# Fitting a small helical binder to a bacterial TIR domain

The surface covered by this binder was built mostly from helices. A tryptophan, a proline and two glycines lay along its middle, with more nonpolar side chains on either side and charged residues around the rim. It belonged to the target, a bacterial TIR domain-containing protein.

Target sequence: MINYSRESYFKDVVARMPINEQQRIFSAGSNELFDIFLSYNINDKDVVKGIYYVLKRMGFKVYVDFVVDPQLDRRCVTKETAECIQSRLKHSKSLIYAQSSNAAMSKWMPWELGVVDGKTNKCFIMPVQKEDETINSRQEYLLLYPIIGINTFSELRVYDSEYSNYSRPLAECLR

Starting binder, 69 residues: QNPEDALTEDEKRRYARGVARPYTFLFRTGAYSEDEAVESFEEFLDLFAGYSPERARRLAERFRRRLQQ

This is the structural model for those sequences.
């Protein structure tokens, strides 16, 4: 049985970050390479900051729009915004979709998942639960892609499906 | 835009196949209607993959027929 991440864990990570790290902006050219494209719902930004920091501490170069391209307005699909995101996806080796209970699917997430899946086949779903939430309310993508859970040592692990009996370290799967 | 960033025909096909998967699941789980899935896929083909409107429509209708199976 997969053990899933809790929102409180990532919020606690942010609360313990040095203030200068919380405010860091990463300027990147159009050809900048990333290990991970971090896809998320805009209403989960405070949780996603914690996920970003954890992945960065693991040694990954992570794309997330509010750090790298804060000028983007992703509330609307425009040609200009789509071209920017296309370029970032082409230069990313993998994608992690942070799936929460705020999971009104943005118009962008199916495009982002599908493009990276079509490019590298390295797409992962990372369910993140509120303290009393069950995962059953968010099953749409659990059958499509490998799933990121967390063990009792706070290590991120990849399961091939929700029925898998074993897991592998996330870093091994992103190589 | 940098010419090296332009999608090749092979990339367009791979991305279209990749994006069809999440729309198929959104339809089958009831989160999207058939029309919502097909229209969203067509919009991807037009705005992101850069297909002509005529080609995007033909591919979207092929996708609709697959959803009906």
């Amino acid at each position: 049985m997969i053990n899933y991440s809790r929102e409180s864990y990532f919020k606690d990570v942010v609360a313990r970050m040095p203030i200068n790290e919380q405010q860091r902006i990463f300027s990147a050219g159009s050809n900048e390479l990333f290990d991970i494209f971090l896809s998320y719902n805009i209403n989960d930004k405070d949780v996603v900051k914690g996920i970003y920091y954890v992945l960065k501490r693991m040694g990954f170069k992570v794309y997330v729009d509010f750090v790298v391209d804060p000028q983007l307005d992703r509330r609307c699909v425009t040609k200009e915004t789509a071209e920017c995101i296309q370029s970032r996806l082409k230069h990313s080796k993998s994608l992690i979709y942070a799936q929460s209970s705020n999971a009104a699917m943005s118009k962008w997430m199916p495009w982002e998942l599908g493009v990276v899946d079509g490019k590298t086949n390295k797409c992962f779903i990372m369910p993140v639960q509120k303290e009393d939430e069950t995962i059953n309310s968010r099953q749409e993508y659990l059958l499509l892609y490998p799933i990121i859970g967390i063990n009792t040592f706070s290590e991120l692990r990849v399961y091939d499906s929700e029925y898998s009996n074993y897991s592998r370290p996330l870093a091994e799967c992103l190589r | 835009q940098n010419p090296e960033d332009a999608l090749t025909e092979d990339e367009k096909r791979r991305y279209a196949r990749g994006v069809a998967r999440p729309y198929t699941f959104l339809f089958r789980t009831g989160a999207y209607s058939e029309d919502e899935a097909v229209e969203s896929f067509e919009e991807f083909l037009d705005l992101f993959a850069g297909y002509s409107p005529e080609r995007a429509r033909r591919l979207a209708e092929r996708f609709r027929r697959r959803l009906q199976q």

Every structure and binding outcome described here came from computer prediction, and none was measured.

In the starting model, the binder's first helix lay across target P110, W111 and G114, while its second helix met W111 and reached the target helix carrying Q86. Each design made one or two substitutions in the template, meaning the best binder up to that point. Substitutions always refer to binder positions.

## The first helix and its neighbours

The first design combined A6Y and G18H. If these substitutions were made, the prediction said, binding would probably be severely compromised. Binder A6, in the opening loop, had only brushed target K90, and binder G18 had sat lightly against target G114 and G118. The variant could not be placed reliably. Facing glycines let helices approach closely, so histidine may have been too bulky, though the tyrosine could also have contributed.

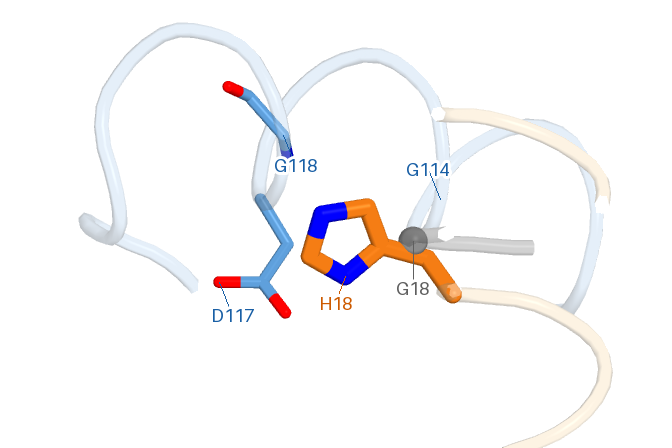
G18H, with the old residue in gray, the new side chain in orange, and target G114, D117 and G118 in blue. Each close-up shows one of several predicted models, with close polar atoms joined by dashes; the discussion ignores those that don't recur across predictions.

The E11Q and F48V variant was predicted to be a far worse binder than the template. Binder E11 had formed a salt bridge with target K90. On the second helix, F48 had nestled among target I85, Q86, L89, W111 and V115. No dependable pose emerged, and either the missing charge or the much smaller hydrophobic side chain could have been responsible.

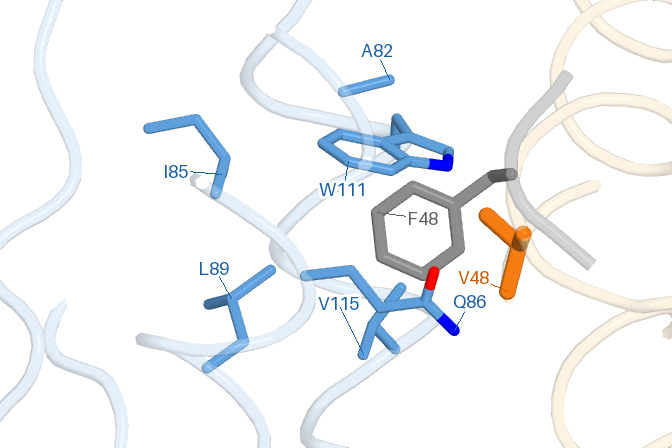
F48V beside target I85, Q86, L89, W111 and V115.

The R14L substitution sharply reduced predicted affinity. The arginine, on the first helix, had donated a hydrogen bond to the backbone of target G118, which leucine's side chain cannot do. The starting interface may have depended on that bond, but the variant's placement was too uncertain to show what leucine did instead.

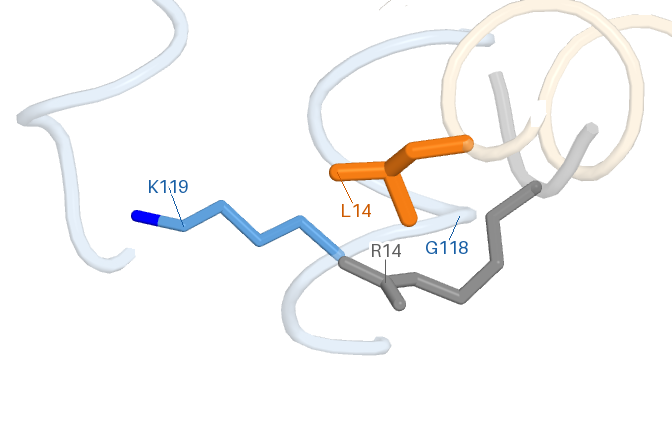
R14L near target G118 and K119.

Q1K with R21L, compared with the template, was predicted to weaken binding greatly. The binder's terminal Q1 had merely grazed target E83, whereas R21 had made a salt bridge with target D117 and a hydrogen bond to the backbone of target L144. Losing the arginine seemed the likelier cause, although the substitutions were not separated and yielded no trustworthy complex.

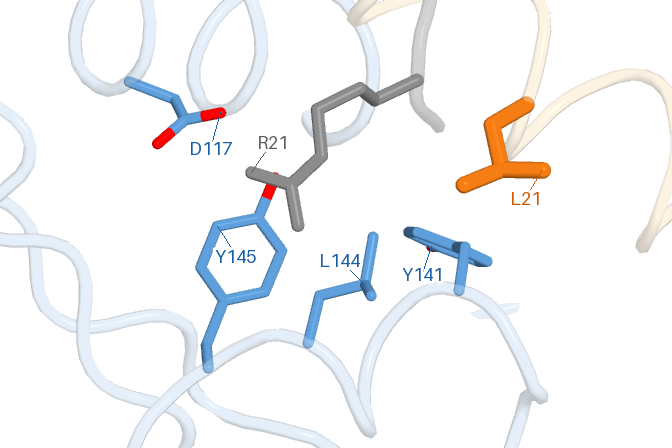
R21L with target D117, Y141, L144 and Y145.

## Around the target's central tryptophan

Basically, V19T with F48Q pushed predicted binding far downward. Binder V19 had rested against target W111 and G114, and binder F48 had met the same tryptophan within a broader nonpolar patch. The variant found no convincing position. Both substitutions added polar groups, which are costly to bury without hydrogen-bond partners, so either may have suited this surface poorly.

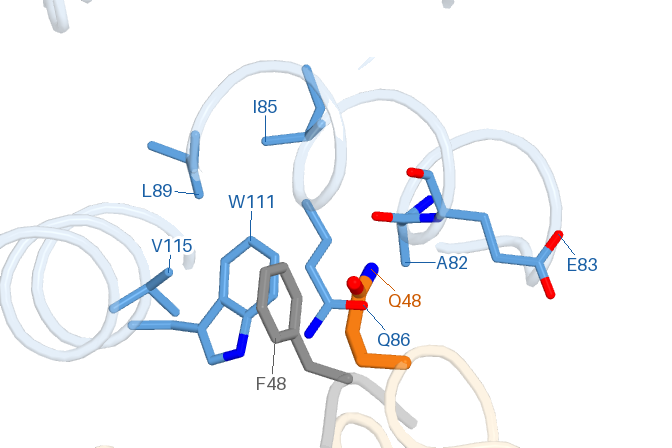
F48Q among target I85, Q86, L89, W111 and V115.

If Y15F were made, binding would be expected to suffer badly. The tyrosine, on the first helix, had lain against target V115 and K119, and removing just its hydroxyl left the binder without a reliable pose. No hydrogen bond to the target had been seen for that hydroxyl, so the contacts did not explain the loss.

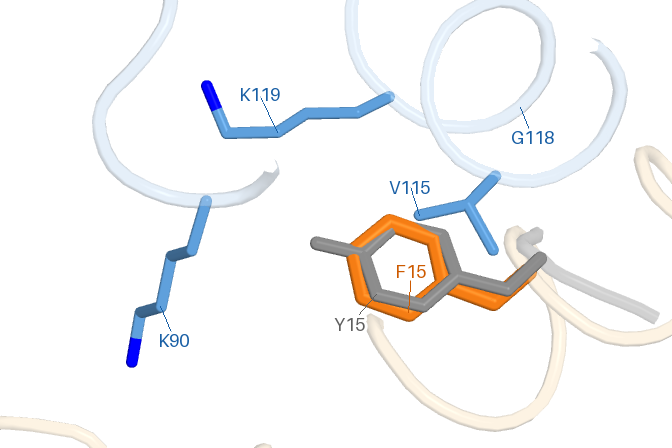
Y15F alongside target K90, V115, G118 and K119.

The A6L and F25N variant was modelled as a much poorer binder than the template, which was still the starting sequence. Binder A6 had scarcely reached target K90, while the ring of binder F25 had covered target L144. A small, polar asparagine would plausibly make a poor partner for that leucine, but the new pose was uncertain and A6L could not be excluded as a cause.

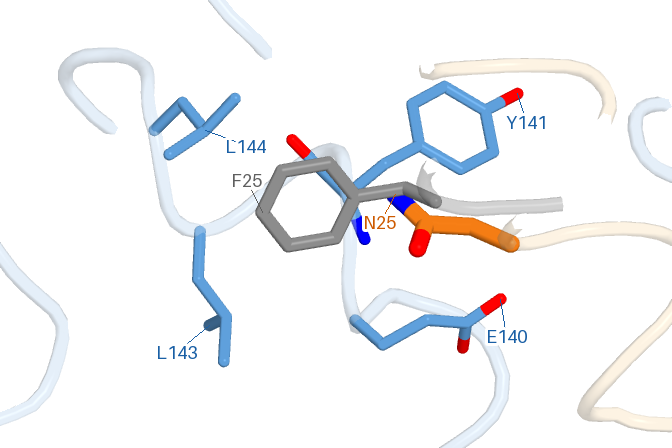
F25N next to target E140, Y141, L143 and L144.

## Between target P110 and the tyrosines

The P22Q substitution enhanced predicted affinity. Proline, in the binder's first helix, had contacted target P110. Glutamine kept that contact, extended to target L113, G114 and Y141, and formed hydrogen bonds with Y141 and Y145. Elsewhere, binder L26 gained contact with target P110, and binder L47 with target K79. A longer side chain with a polar tip apparently suited this recess, and removing proline may also have steadied the helix. This design became the template.

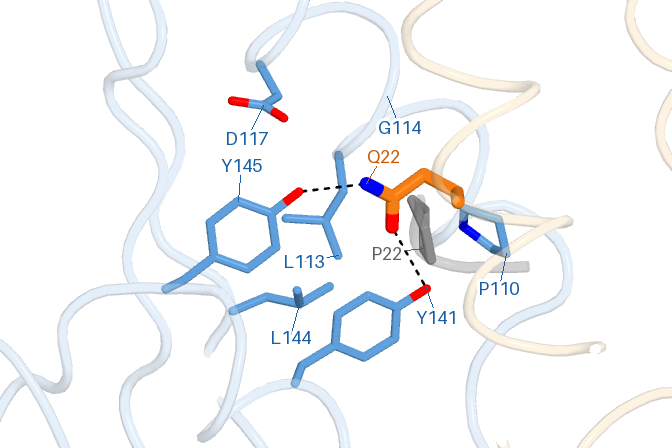
P22Q among target P110, L113, G114, Y141 and Y145.

## The second helix and the rim

Y15S with E43K, compared with the new template, was predicted to roughly preserve affinity. Serine only skimmed target G114 and V115, where tyrosine had leaned on V115 and K119. On the second helix, lysine kept glutamate's contact with target W111 and added target V77. Given the earlier Y15F result, perhaps Q22 had made the interface more forgiving, or the two substitutions offset each other. Neither was kept.

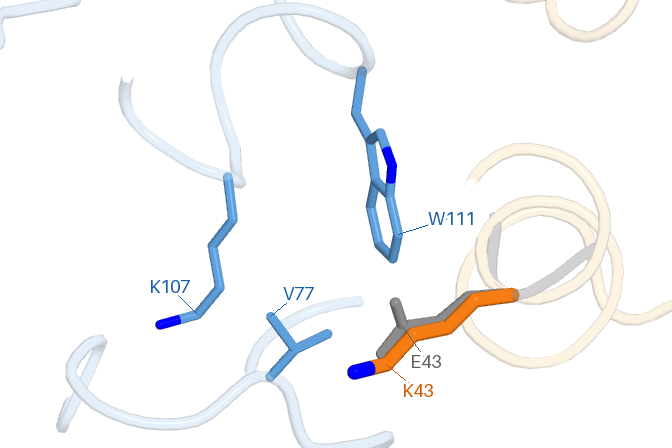
E43K near target V77, K107 and W111.

D46E with L47K moved predicted binding essentially nowhere. Binder position 46 lost its faint contact with target K79. At position 47, leucine had lain against target K79 and W111, whereas lysine met target V77. Lysine's long hydrocarbon stem may have allowed one contact to stand in for the others. The template stayed as it was.

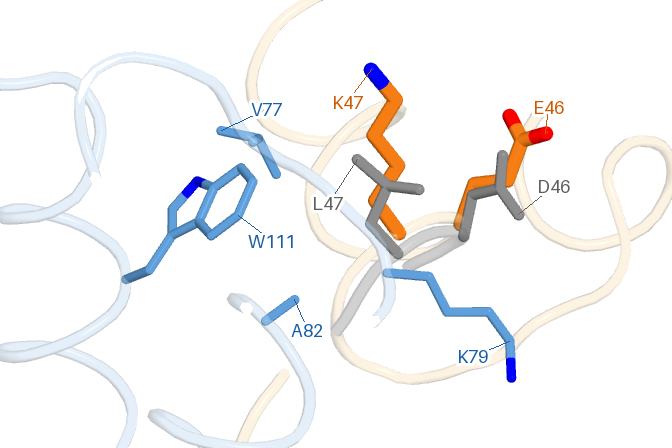
L47K and D46E with target V77, K79, A82 and W111.

If A49L and E61R were made, binding would probably improve, according to the prediction. Neither position, on the binder's second and third helices respectively, held a steady contact with the target before or after, and binder F48 even lost its contact with target I85. The contacts therefore did not explain the gain, though an effect on the binder's own fold or charge was possible. Both substitutions were carried forward.

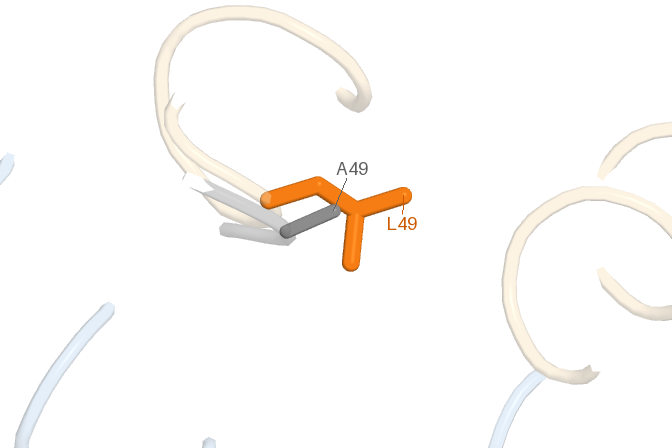
A49L on the binder, with no target residue close enough to be drawn.

The R14P and F48M variant was a better predicted binder than the template. Methionine retained phenylalanine's contacts with target Q86, L89 and W111 and added A82, I85 and W108, while giving up V115 and a backbone hydrogen bond to Q86. Its flexible, nonpolar chain may have followed this patch more closely than a rigid ring.

Proline only just reached target G118. In this template, binder R14 had rested against that glycine without its original hydrogen bond, perhaps explaining why it could now be replaced. Neither substitution could be credited alone, and both entered the template.

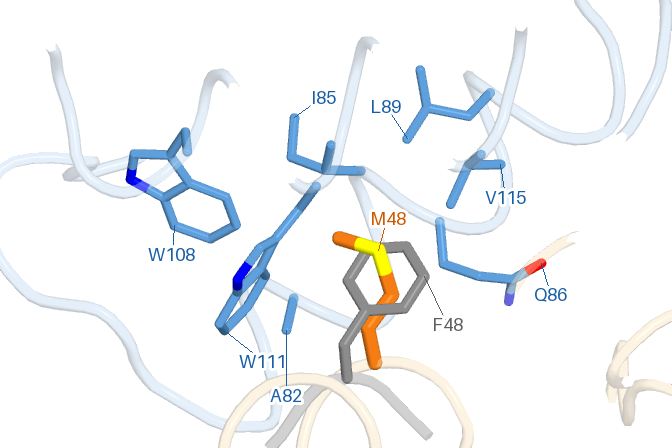
F48M among target A82, I85, Q86, L89, W108 and W111.

## The edges of the interface

The P14Q substitution was about neutral for predicted affinity. Proline had brushed target G118, and glutamine made similarly slight contact with G118 and K119. Binder V19 and A31 gained contacts with target V115 and R138 respectively, while binder F25 and L26 lost theirs with target E140 and M105. These exchanges may have balanced out, and proline stayed.

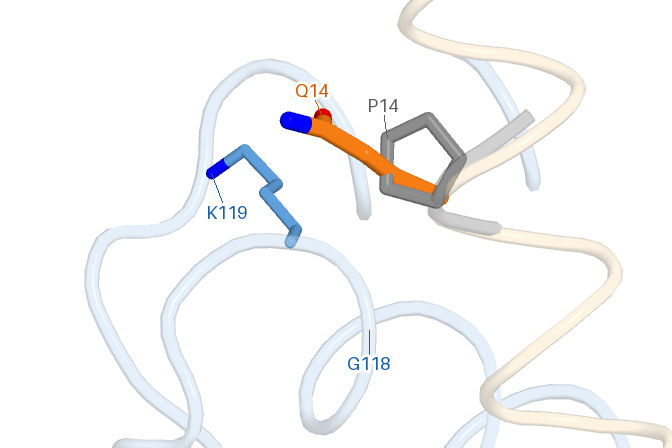
P14Q beside target G118 and K119.

L7K with L26F, compared with the template, was predicted to reduce affinity steeply. In the opening loop, lysine lost leucine's contact with target Q86. On the first helix, phenylalanine kept target M105 and P110 and added Y141. However, the whole binder shifted, breaking the salt bridge from its E11 to target K90 and drawing its Q22 away from target L113 and G114. Either a loosened loop or the larger ring could have caused that movement.

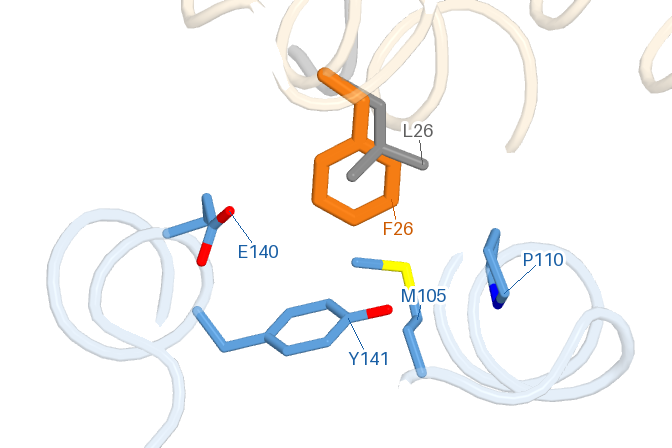
L26F with target M105, P110, E140 and Y141.

Basically, G50Q left predicted binding where it was. The glycine, in the loop after the binder's second helix, had lightly touched target K79. Glutamine lay against target E83 and formed a hydrogen bond with it, but binder D46 lost its backbone hydrogen bond to target K79. One peripheral bond may simply have replaced another, and the substitution was not adopted.

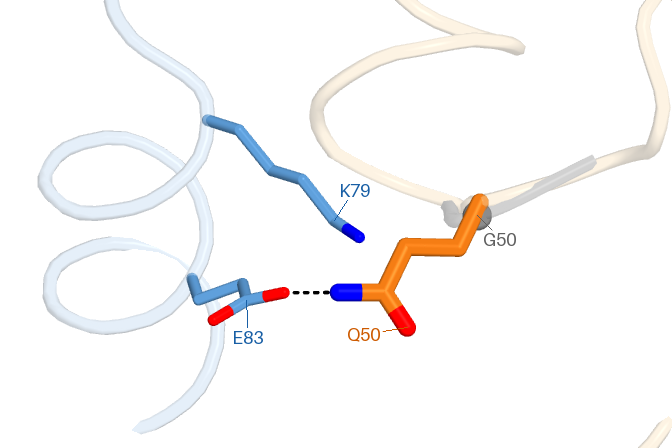
G50Q near target K79 and E83.

## Facing the target's central helix

If G18T and L26F were made together, binding would be expected to fall drastically. Binder G18 had sat by target G114 and G118, and binder L26 against target M105 and P110, but the variant had no credible pose. Branched threonine may have crowded the facing glycines, as suspected for histidine. L26F had also appeared in another poor design, however, and neither position was ever changed alone.

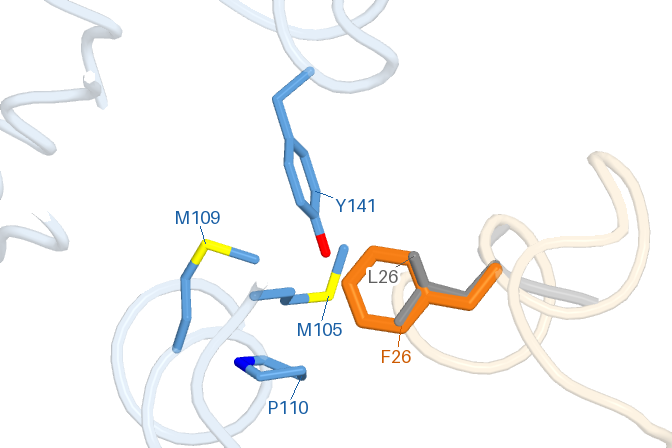
L26F, with the variant laid onto the template's pose, beside target M105, M109, P110 and Y141.

The V19A and E43K variant was computed to be a far weaker binder than the template. Binder V19 had contacted target W111 and G114, while binder E43 had touched W111 and formed a salt bridge with target K107. The variant could not be positioned with confidence. Alanine may have left a gap at the tryptophan, but the charge reversal could also have mattered: when E43K was tolerated earlier, the template had lacked that salt bridge.

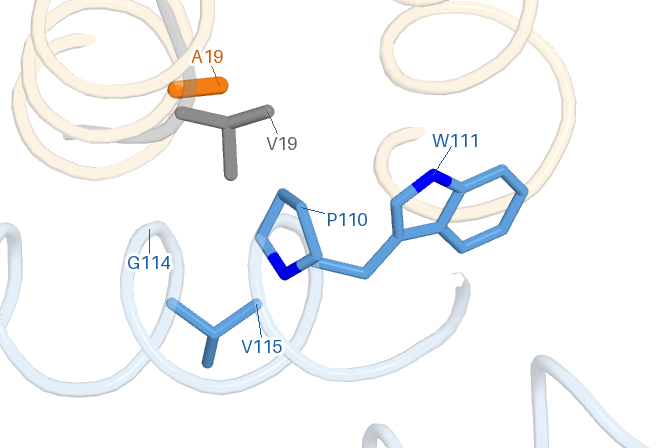
V19A facing target P110, W111, G114 and V115.

The Q22M and E43L substitutions reduced predicted affinity. Methionine contacted target M109, P110, L113 and Y145 but lacked glutamine's hydrogen bonds to Y141 and Y145. Leucine stayed against target W111 without the salt bridge to K107. Although binder V19 gained a contact with target V115, nonpolar contact apparently did not make up for the lost polar pairings. Each substitution's share remained unknown, and neither was kept.

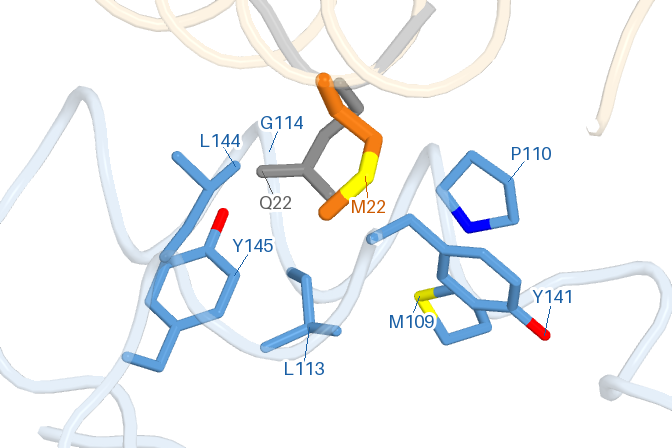
Q22M among target M109, P110, L113, Y141 and Y145.

## What this surface wants from a binder

The best design carried R14P, P22Q, F48M, A49L and E61R. It was predicted to bind far better than the starting sequence, with a confidently modelled interface.

Final binder: QNPEDALTEDEKRPYARGVARQYTFLFRTGAYSEDEAVESFEEFLDLMLGYSPERARRLARRFRRRLQQ

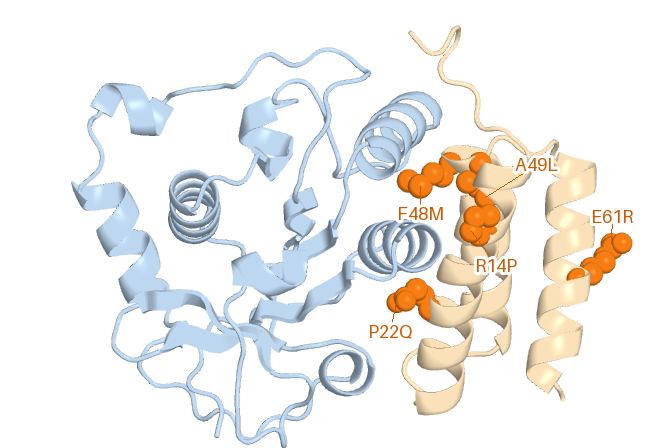
The whole final complex, with the target in pale blue, the binder in pale orange, and side chains that differ from the start as orange spheres.

The predictions favored a largely nonpolar core around target W111, supplied by binder V19, Y23, F44, L47 and M48. Position 48 appeared to need a sizeable hydrophobic side chain, and position 19 did best as valine. Beside that core, they favored glutamine at binder position 22, long enough to reach target Y141 and Y145 and able to hydrogen-bond with both. This was the only improvement traced to a single substitution.

Around the rim, the favored design paired binder E11, R21 and E43 with the opposite charges of target K90, D117 and K107. It also kept binder L7 against target Q86, Y15 against target V115 and K119, F25 against target L144, and L26 against target M105 and P110.

The predictions argued against bulk at binder position 18, a ring at 26, smaller or polar residues at 19, 25 and 48, and removal of the salt bridges, although all of those warnings came from paired substitutions. Binder positions 14 and 15 called for particular care: single substitutions there were very damaging in the starting model, while different ones were tolerated in later templates.